The target is G3I09_06835, a small bacterial protein of the UPF0250 family. Its binding site spreads across several strands and takes in a neighboring loop and one side of a helix.

Target sequence: MTESTADLFQFPCEFPLKVMGLRTDHFAHSMLTVVLQHVPDFQPETLEMRASKGGKYLSVTCTFIATSRAQLDGLYQALSHHPEVVMVL

Starting design, a 90-residue minibinder: GLKGFSKKEQKEILRKLALFESEFIRAVRKGAVKDKREFKEAVSHAFDLVFEKPHPKIKREFMPYMVKVLRRTKAEMRAEGKKVVNDDND

Structure prediction before any mutation:
């Protein structure tokens, strides 16, 4: 898939970042830590979580105001490198 | 399954589905997904996150494709000399 979706975003914009990974005791905290490094103004109390039906996986949704494509790309790269992350949405 | 969608919607659905293969190959290789049962649970959960409205026919047709991706990835890892779960997934 080579079509760029970056042309559809006008920054600043509200962006609901979702990341899914293994449901460990630390997964949500680990994701929050990475998000705060890239979005220092993120409000941790707004973080949302959803467990998979079997309970093995956790998705974390962080909604924030994205300021640039570079910010989103950096965040995606950092989350994707985490060993417990399965997919960044 | 995509005939009920506009050309724009079909393109977006296919773009989203294409991300699953690469993301799950990476997840299998780094050990975040171990066996077929866990793999199917992970794919199902990710599908529901990506497609906010239910698409049960697409999901039903997509899952066998992803299981083939899992089997291929495991076979490639074994050929590389890596240890791979051998239980009821193969």
């Amino acid at each position: 898939m080579t079509e760029s979706t970056a042309d559809l975003f006008q920054f600043p914009c509200e962006f609901p970042l979702k990341v899914m990974g293994l449901r460990t005791d630390h997964f949500a905290h680990s994701m929050l830590t990475v998000v705060l490094q890239h979005v220092p103004d993120f409000q941790p109390e707004t973080l949302e979580m959803r467990a998979s039906k079997g309970g093995k996986y956790l998705s974390v949704t962080c909604t924030f105001i994205a300021t640039s494509r570079a910010q989103l790309d950096g965040l995606y790269q950092a989350l994707s490198h985490h060993p417990e992350v399965v997919m960044v949405l | 399954g995509l005939k009920g969608f506009s050309k724009k919607e079909q393109k977006e659905i296919l773009r989203k589905l294409a991300l699953f293969e690469s993301e799950f190959i990476r997840a299998v290789r780094k050990g975040a997904v171990k066996d077929k049962r866990e793999f199917k649970e992970a794919v199902s959960h990710a599908f529901d996150l990506v497609f906010e409205k239910p698409h049960p026919k697409i999901k039903r047709e997509f899952m066998p494709y992803m299981v083939k991706v899992l089997r291929r990835t495991k076979a490639e890892m074994r050929a590389e000399g890596k240890k791979v779960v051998n239980d009821d997934n193969d």

None of these binders has been made or assayed, so every structure and binding effect is computed rather than measured.

The target's strands present M20, Y57 and the hydrophobic stretch from V86 to L89. Its loop from S52 to K56 carries positive charge, and its helix contributes Y76 and S80. The binder lays helix 1 near target Y76, V86 and M87, and helix 2 across the strands toward the loop. Mutations always refer to the binder, and the starting design is the first running best.

The first variant, F24->A, removes a helix 1 ring that rests on target V86. Against the target, it is predicted to perform far better than the running best. The alanine only grazes target M87, but its neighbors rearrange: binder L19 reaches target L89, binder F20 moves from target M87 to L89, and binder E23 gains a hydrogen bond to the backbone of target V88. Although a few other contacts go, removing the ring probably lets helix 1 seat more comfortably. A24 is carried forward.

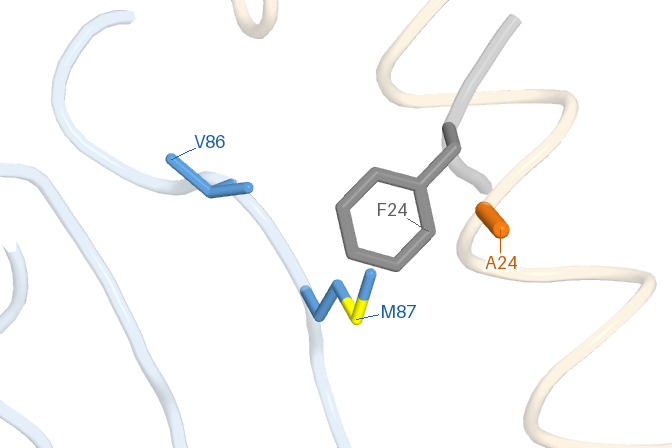
F24->A beside target V86 and M87, with the old side chain in gray, the new one in orange and target residues in blue. Here and below, any dashes link polar atoms that lie close in one sampled model; only those that persist from model to model count as bonds in the text.

Next, E23->H is paired with A27->G. Binder E23 hydrogen-bonds to target Y76 and the V88 backbone while lying against M87 and V88, and binder A27 sits on target V86. With both mutations in place, the target is expected to be engaged far worse than by the running best. No reliable bound structure emerges, so there are no new contacts to read. Losing the carboxylate and loosening the helix with glycine are both plausible causes, and neither mutation is kept.

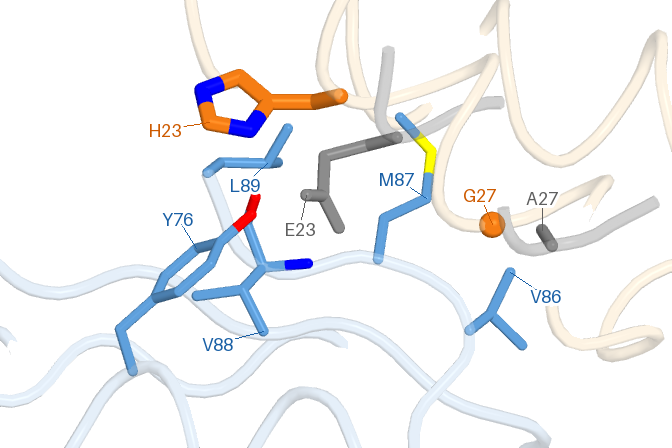
E23->H and A27->G with target Y76 and V86 through L89.

On helix 2, H45->F comes with D48->E. The histidine lies against target M20, R50, A51 and S52 and hydrogen-bonds to S59 and the R50 backbone, while the aspartate shares a backbone hydrogen bond with target R50. Relative to the running best, predicted binding is essentially unchanged. Binder F45 gives up the hydrogen bonds but adds contact with target Y57, L58 and S59, and binder E48 only brushes target R50. Broader packing may offset the polar losses. The running best stands.

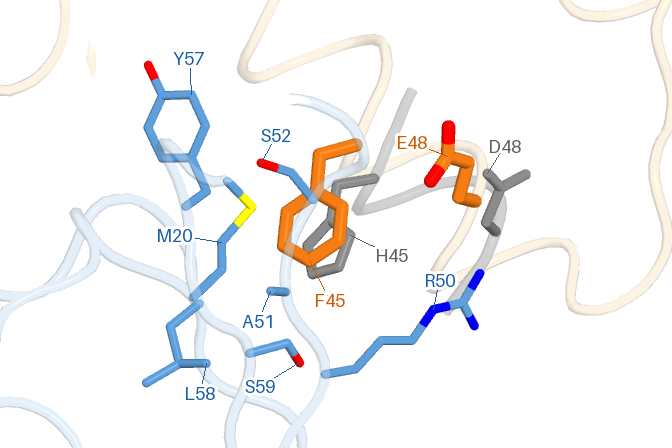
H45->F and D48->E among target M20, R50 through S52 and Y57 through S59.

A42->G deletes a methyl group that rests on target Y57. Its computed effect on binding is unfavorable. The glycine makes only glancing contact with target M20 and Y57, so it probably leaves a small gap beside the ring and may also soften the helix. Alanine stays.

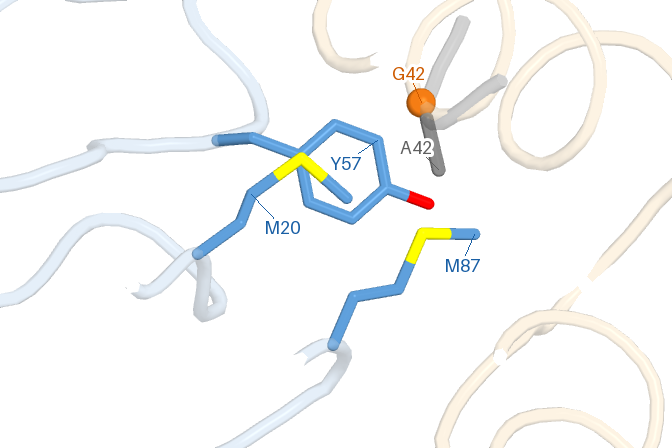
A42->G near target M20, Y57 and M87.

Another variant combines F20->I with E38->D. Binder F20 leans on target L89, while binder E38 lies along target K56, forms a salt bridge with it and has a backbone hydrogen bond to target Y57. If both mutations are made, binding is predicted to be far better. The isoleucine scarcely reaches target L89, and the aspartate keeps all of the glutamate's interactions. These contacts do not explain the gain, though less bulk on helix 1 may ease the fit. Both mutations join A24 in the running best.

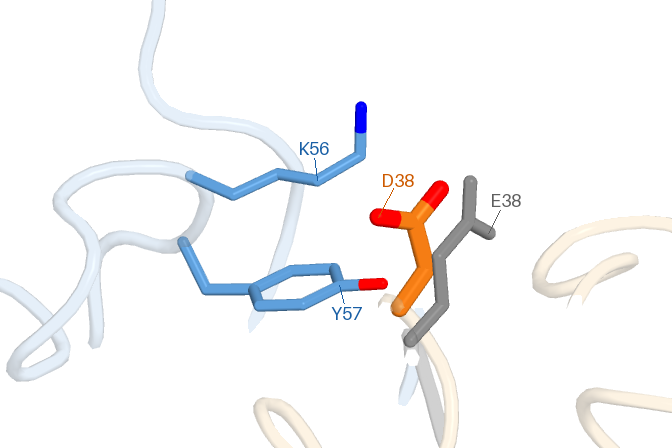
E38->D beside target K56 and Y57.

A46->G takes away the methyl group that meets target L89. Against the target, this variant is predicted to perform on par with the running best. The glycine just skims target M20 and L89, and binder D48 loses its hydrogen bond to target R50. This methyl seems to matter less than the one at binder position 42, but with nothing gained, A46 remains.

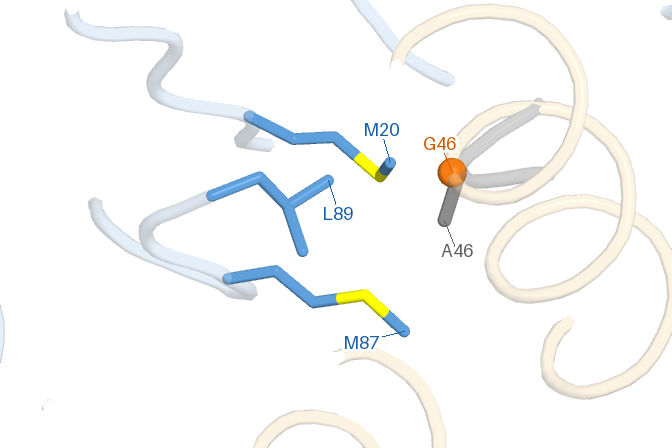
A46->G near target M20, M87 and L89.

E23->D and D38->P alter an acidic residue on each helix. Binder E23 now lies along target M87, V88 and L89, with its hydrogen bonds to Y76 and the V88 backbone, and binder D38 pairs with target K56. With these mutations in place, modelled engagement is far worse than for the running best. The binder shifts on the target. Its D23 still reaches target Y76 and M87 but loses V88 and L89, and the proline keeps only the backbone bond to target Y57. The shorter reach at 23, the missing salt bridge or both could be responsible, and the pair is dropped.

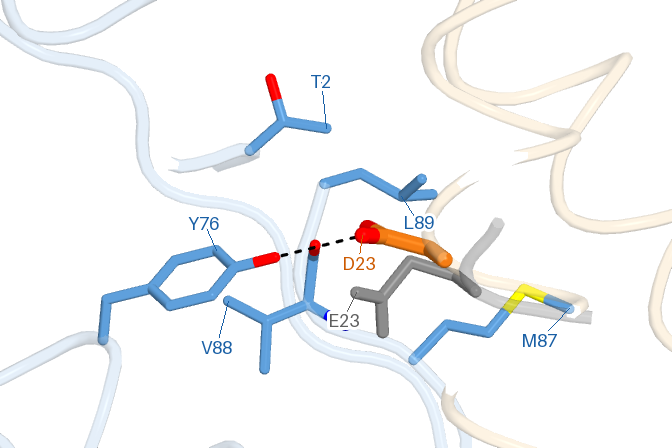
E23->D with target Y76, M87, V88 and L89.

D38->E and A42->W lengthen the partner of target K56 and enlarge the alanine that faces target Y57. Relative to the running best, predicted binding deteriorates sharply. The glutamate keeps the salt bridge but not the backbone bond, and the tryptophan spreads over target M20, Y57, V86 and M87. Meanwhile binder E23 loses its hydrogen bonds to target Y76 and V88. The indole may act as a wedge, gaining local contact at the expense of helix 1. Neither mutation is retained.

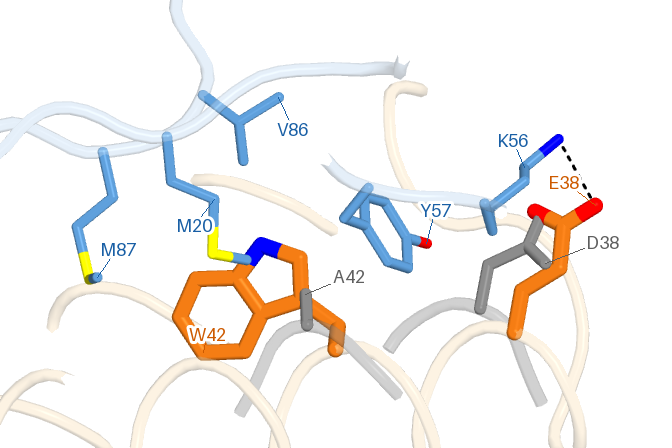
A42->W and D38->E among target M20, K56, Y57, V86 and M87.

K30->R replaces a lysine that donates hydrogen bonds to the backbone of target S80 and V85. The computed effect on binding is about neutral. Arginine keeps those bonds and adds one to the backbone of target H82. Either cation apparently serves these carbonyls well enough, and K30 stays.

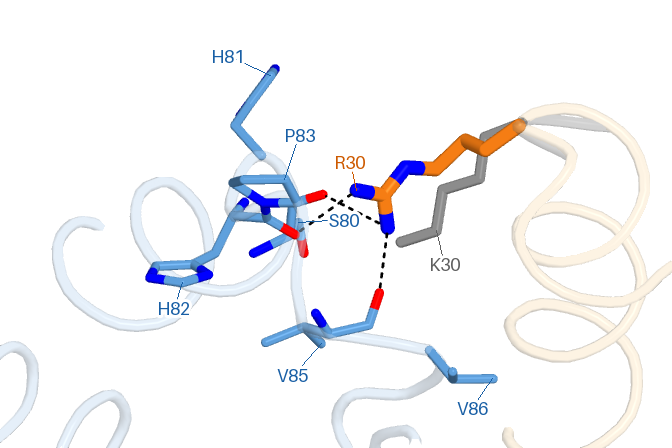
K30->R near target S80, H82 and V85.

V33->I and A46->W enlarge a loop valine that hardly reaches target Y57 and V86, and the alanine on target L89. If both are made, binding is expected to be poorer. The isoleucine does settle on target V86, and the tryptophan covers target K18 through M20 and M87 through L89, but binder D48 and L49 lose hold of target R50. The large ring may prop helix 2 away from the strands, although its effect cannot be separated from the isoleucine's. The pair is set aside.

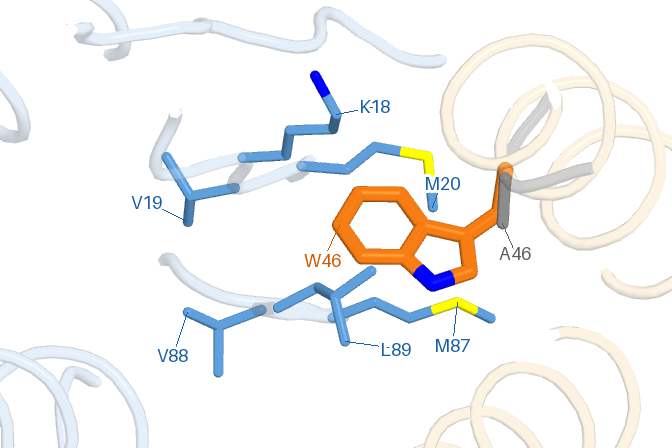
A46->W with target K18 through M20 and M87 through L89.

H45->Y and A46->K change adjacent residues, the histidine lodged by target M20, R50 and S59 and the alanine against target L89. This variant is predicted to perform far worse than the running best. It yields no trustworthy placement on the target, so any explanation is tentative. Lysine would bring charge onto a largely hydrophobic patch, and the tyrosine hydroxyl might lack room. Neither goes forward.

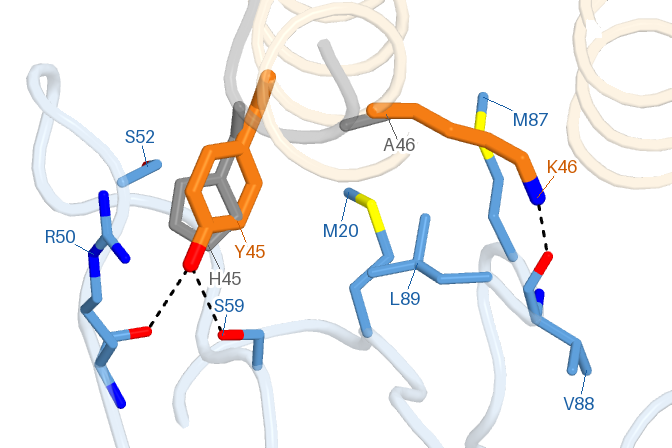
H45->Y and A46->K with target M20, R50, S52, S59 and M87 through L89.

S44->E is combined with H45->F. The serine has no persistent partner on the target, whereas the histidine hydrogen-bonds to target R50 and S59. With the pair in place, the target is expected to be engaged about as well as by the running best. Binder E44 forms a salt bridge with target K53, and the phenylalanine again extends to target Y57 through S59. A salt bridge at the rim may earn little because water competes for both charges. The running best is unchanged.

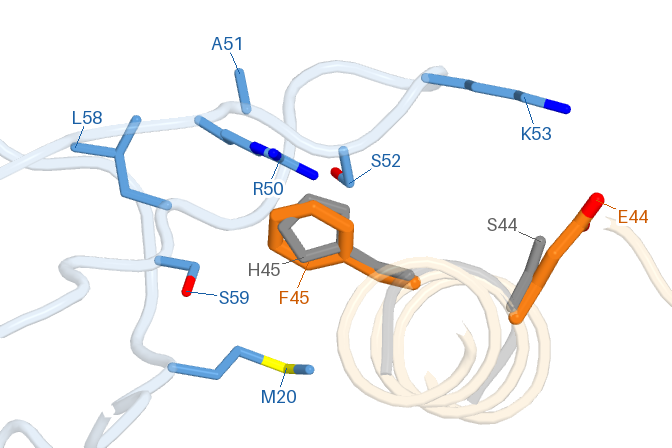
H45->F and S44->E near target M20, R50 through K53, L58 and S59.

D38->E on its own lengthens the aspartate that pairs with target K56 and has a backbone bond to target Y57. Relative to the running best, predicted binding holds steady. Glutamate makes the same interactions, so either acid seems to serve, and D38 is kept. This points to F20->I as the source of the earlier gain with E38->D, and to A42->W as the main liability when it accompanies D38->E.

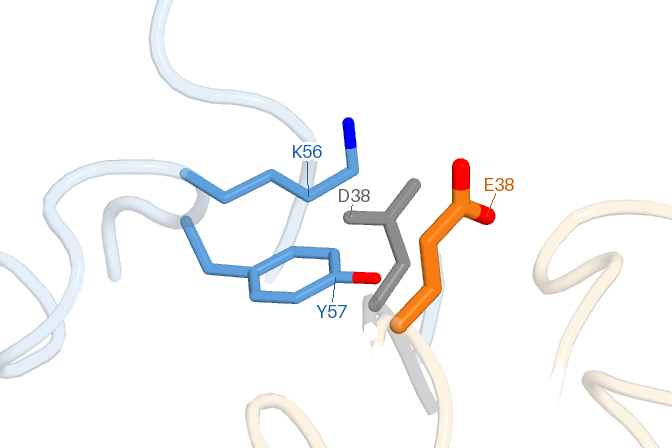
D38->E beside target K56 and Y57.

L49->M swaps a leucine lying against target R50 and S59 for a longer, more flexible side chain. Its modelled effect on binding is negligible. Methionine keeps both contacts and reaches target K18, while binder D48 loses its bond to target R50. The position appears to accept either hydrophobic shape, and leucine remains.

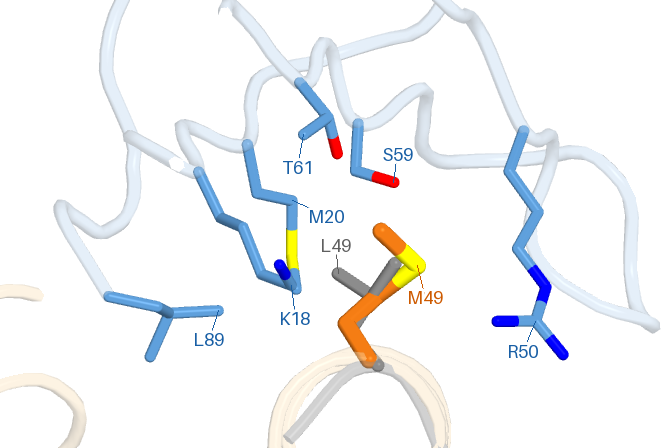
L49->M among target K18, M20, R50, S59, T61 and L89.

V28->I and H45->L change a valine with no lasting target contact and the histidine that meets target M20, R50 through S52 and S59. If both are made, binding is predicted to be comparable. The isoleucine likewise finds no partner. The leucine keeps the histidine's packing and adds target Y57, without the hydrogen bonds, which suggests that filling this space matters more than being aromatic or polar. Neither is adopted.

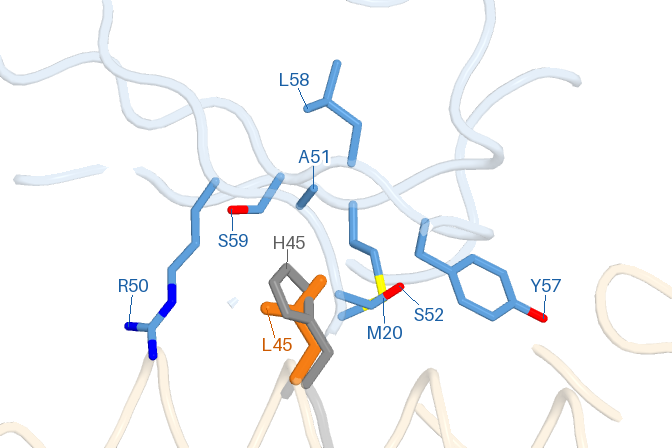
H45->L among target M20, R50 through S52 and Y57 through S59.

R26->K and D48->E both preserve charge. The arginine lightly touches target S80, and the aspartate has its backbone bond to target R50. Against the target, the variant is computed to perform on par with the running best. The lysine gains a hydrogen bond to target Y76, while the glutamate only brushes target R50 and binder L49 slips off it. These look like minor trades at the periphery, and the running best stands.

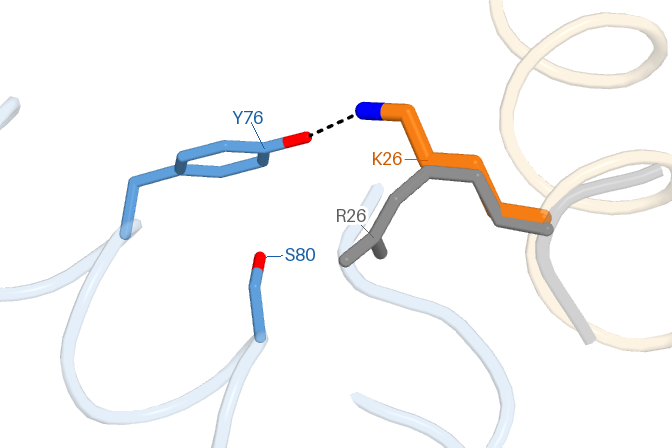
R26->K beside target Y76 and S80.

L19->K and E23->W replace the leucine on target L89 and the glutamate that links target Y76 with the V88 backbone. With these in place, predicted engagement is worse than for the running best. The lysine finds no stable contact, and the tryptophan lies on target M87 and L89 with neither hydrogen bond. Hydrophobic bulk seems a poor substitute for the carboxylate, though losing the leucine may also contribute. Both mutations are discarded.

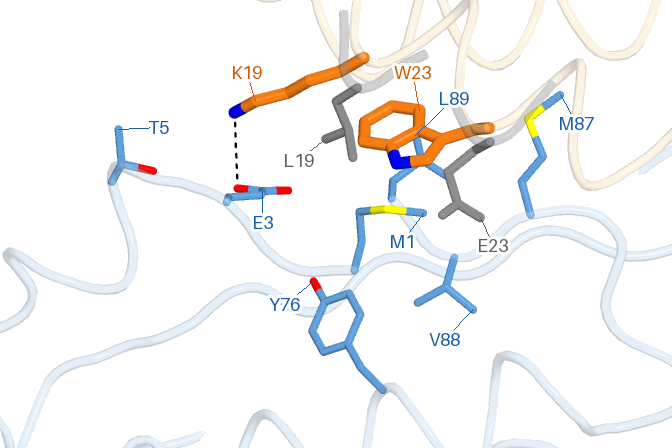
E23->W and L19->K with target Y76, M87 through L89 and the N-terminal residues M1, E3 and T5.

H45->F alone removes the histidine's ability to hydrogen-bond to target R50 and S59 while leaving a ring beside target M20. Relative to the running best, predicted binding persists about unchanged. The phenylalanine adds contact with target Y57, L58 and S59, and binder L49 picks up target L89. With no accompanying mutation, this supports the idea that packing can replace the polar contacts here. H45 stays.

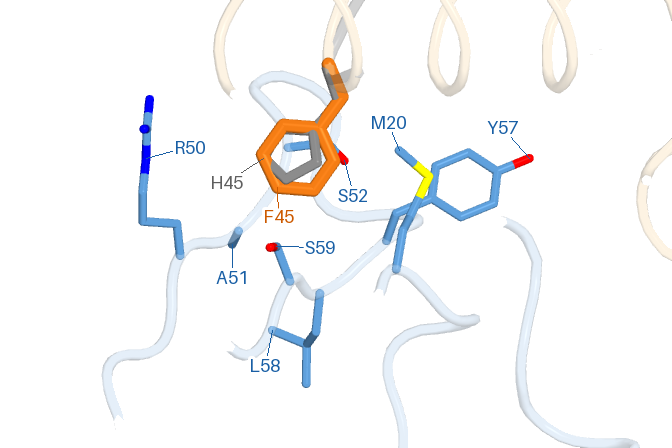
H45->F among target M20, R50 through S52 and Y57 through S59.

The best design overall carries F20->I, F24->A and E38->D. It is predicted to bind far better than the start, and its interface is modelled with confidence.

Final sequence: GLKGFSKKEQKEILRKLALIESEAIRAVRKGAVKDKRDFKEAVSHAFDLVFEKPHPKIKREFMPYMVKVLRRTKAEMRAEGKKVVNDDND

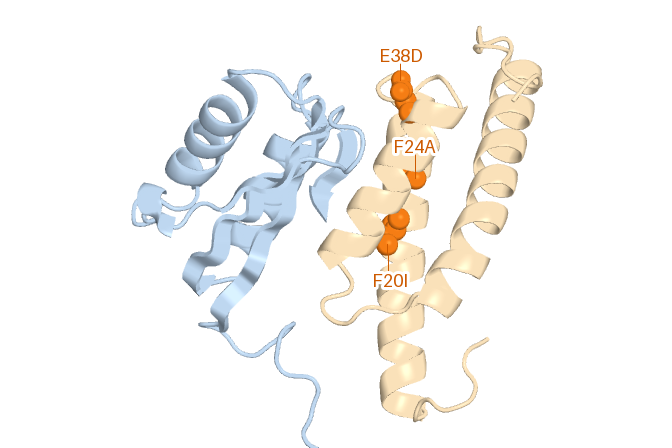
The whole final complex, with the target in pale blue, the binder in pale orange and the side chains that differ from the start as orange spheres.

For this target, the predictions favor two closely seated helices held by well-placed polar groups. On binder helix 1, that means alanine at 24 and isoleucine at 20 in preference to phenylalanine, with glutamate at 23 to reach both target Y76 and the V88 backbone. Every variant replacing that glutamate fares worse, although each also carries a second mutation. Binder L19 and A27 cover target L89 and V86, and either lysine or arginine at binder position 30 suits the backbone around target S80.

On binder helix 2, the predictions favor an acid of either length at 38 for target K56, and alanine at 42 against target Y57. Binder E41, never varied, hydrogen-bonds to the target loop. Binder position 45 accepts histidine, phenylalanine or leucine, 46 accepts alanine or glycine, and 49 accepts leucine or methionine. Glycine and tryptophan at 42 are best avoided, as are, on the evidence of paired mutations, proline at 38, tyrosine at 45 and tryptophan or lysine at 46. Extra polar contacts at the rim bring no clear predicted benefit, whereas the large predicted gains come with less bulk where helix 1 meets the target.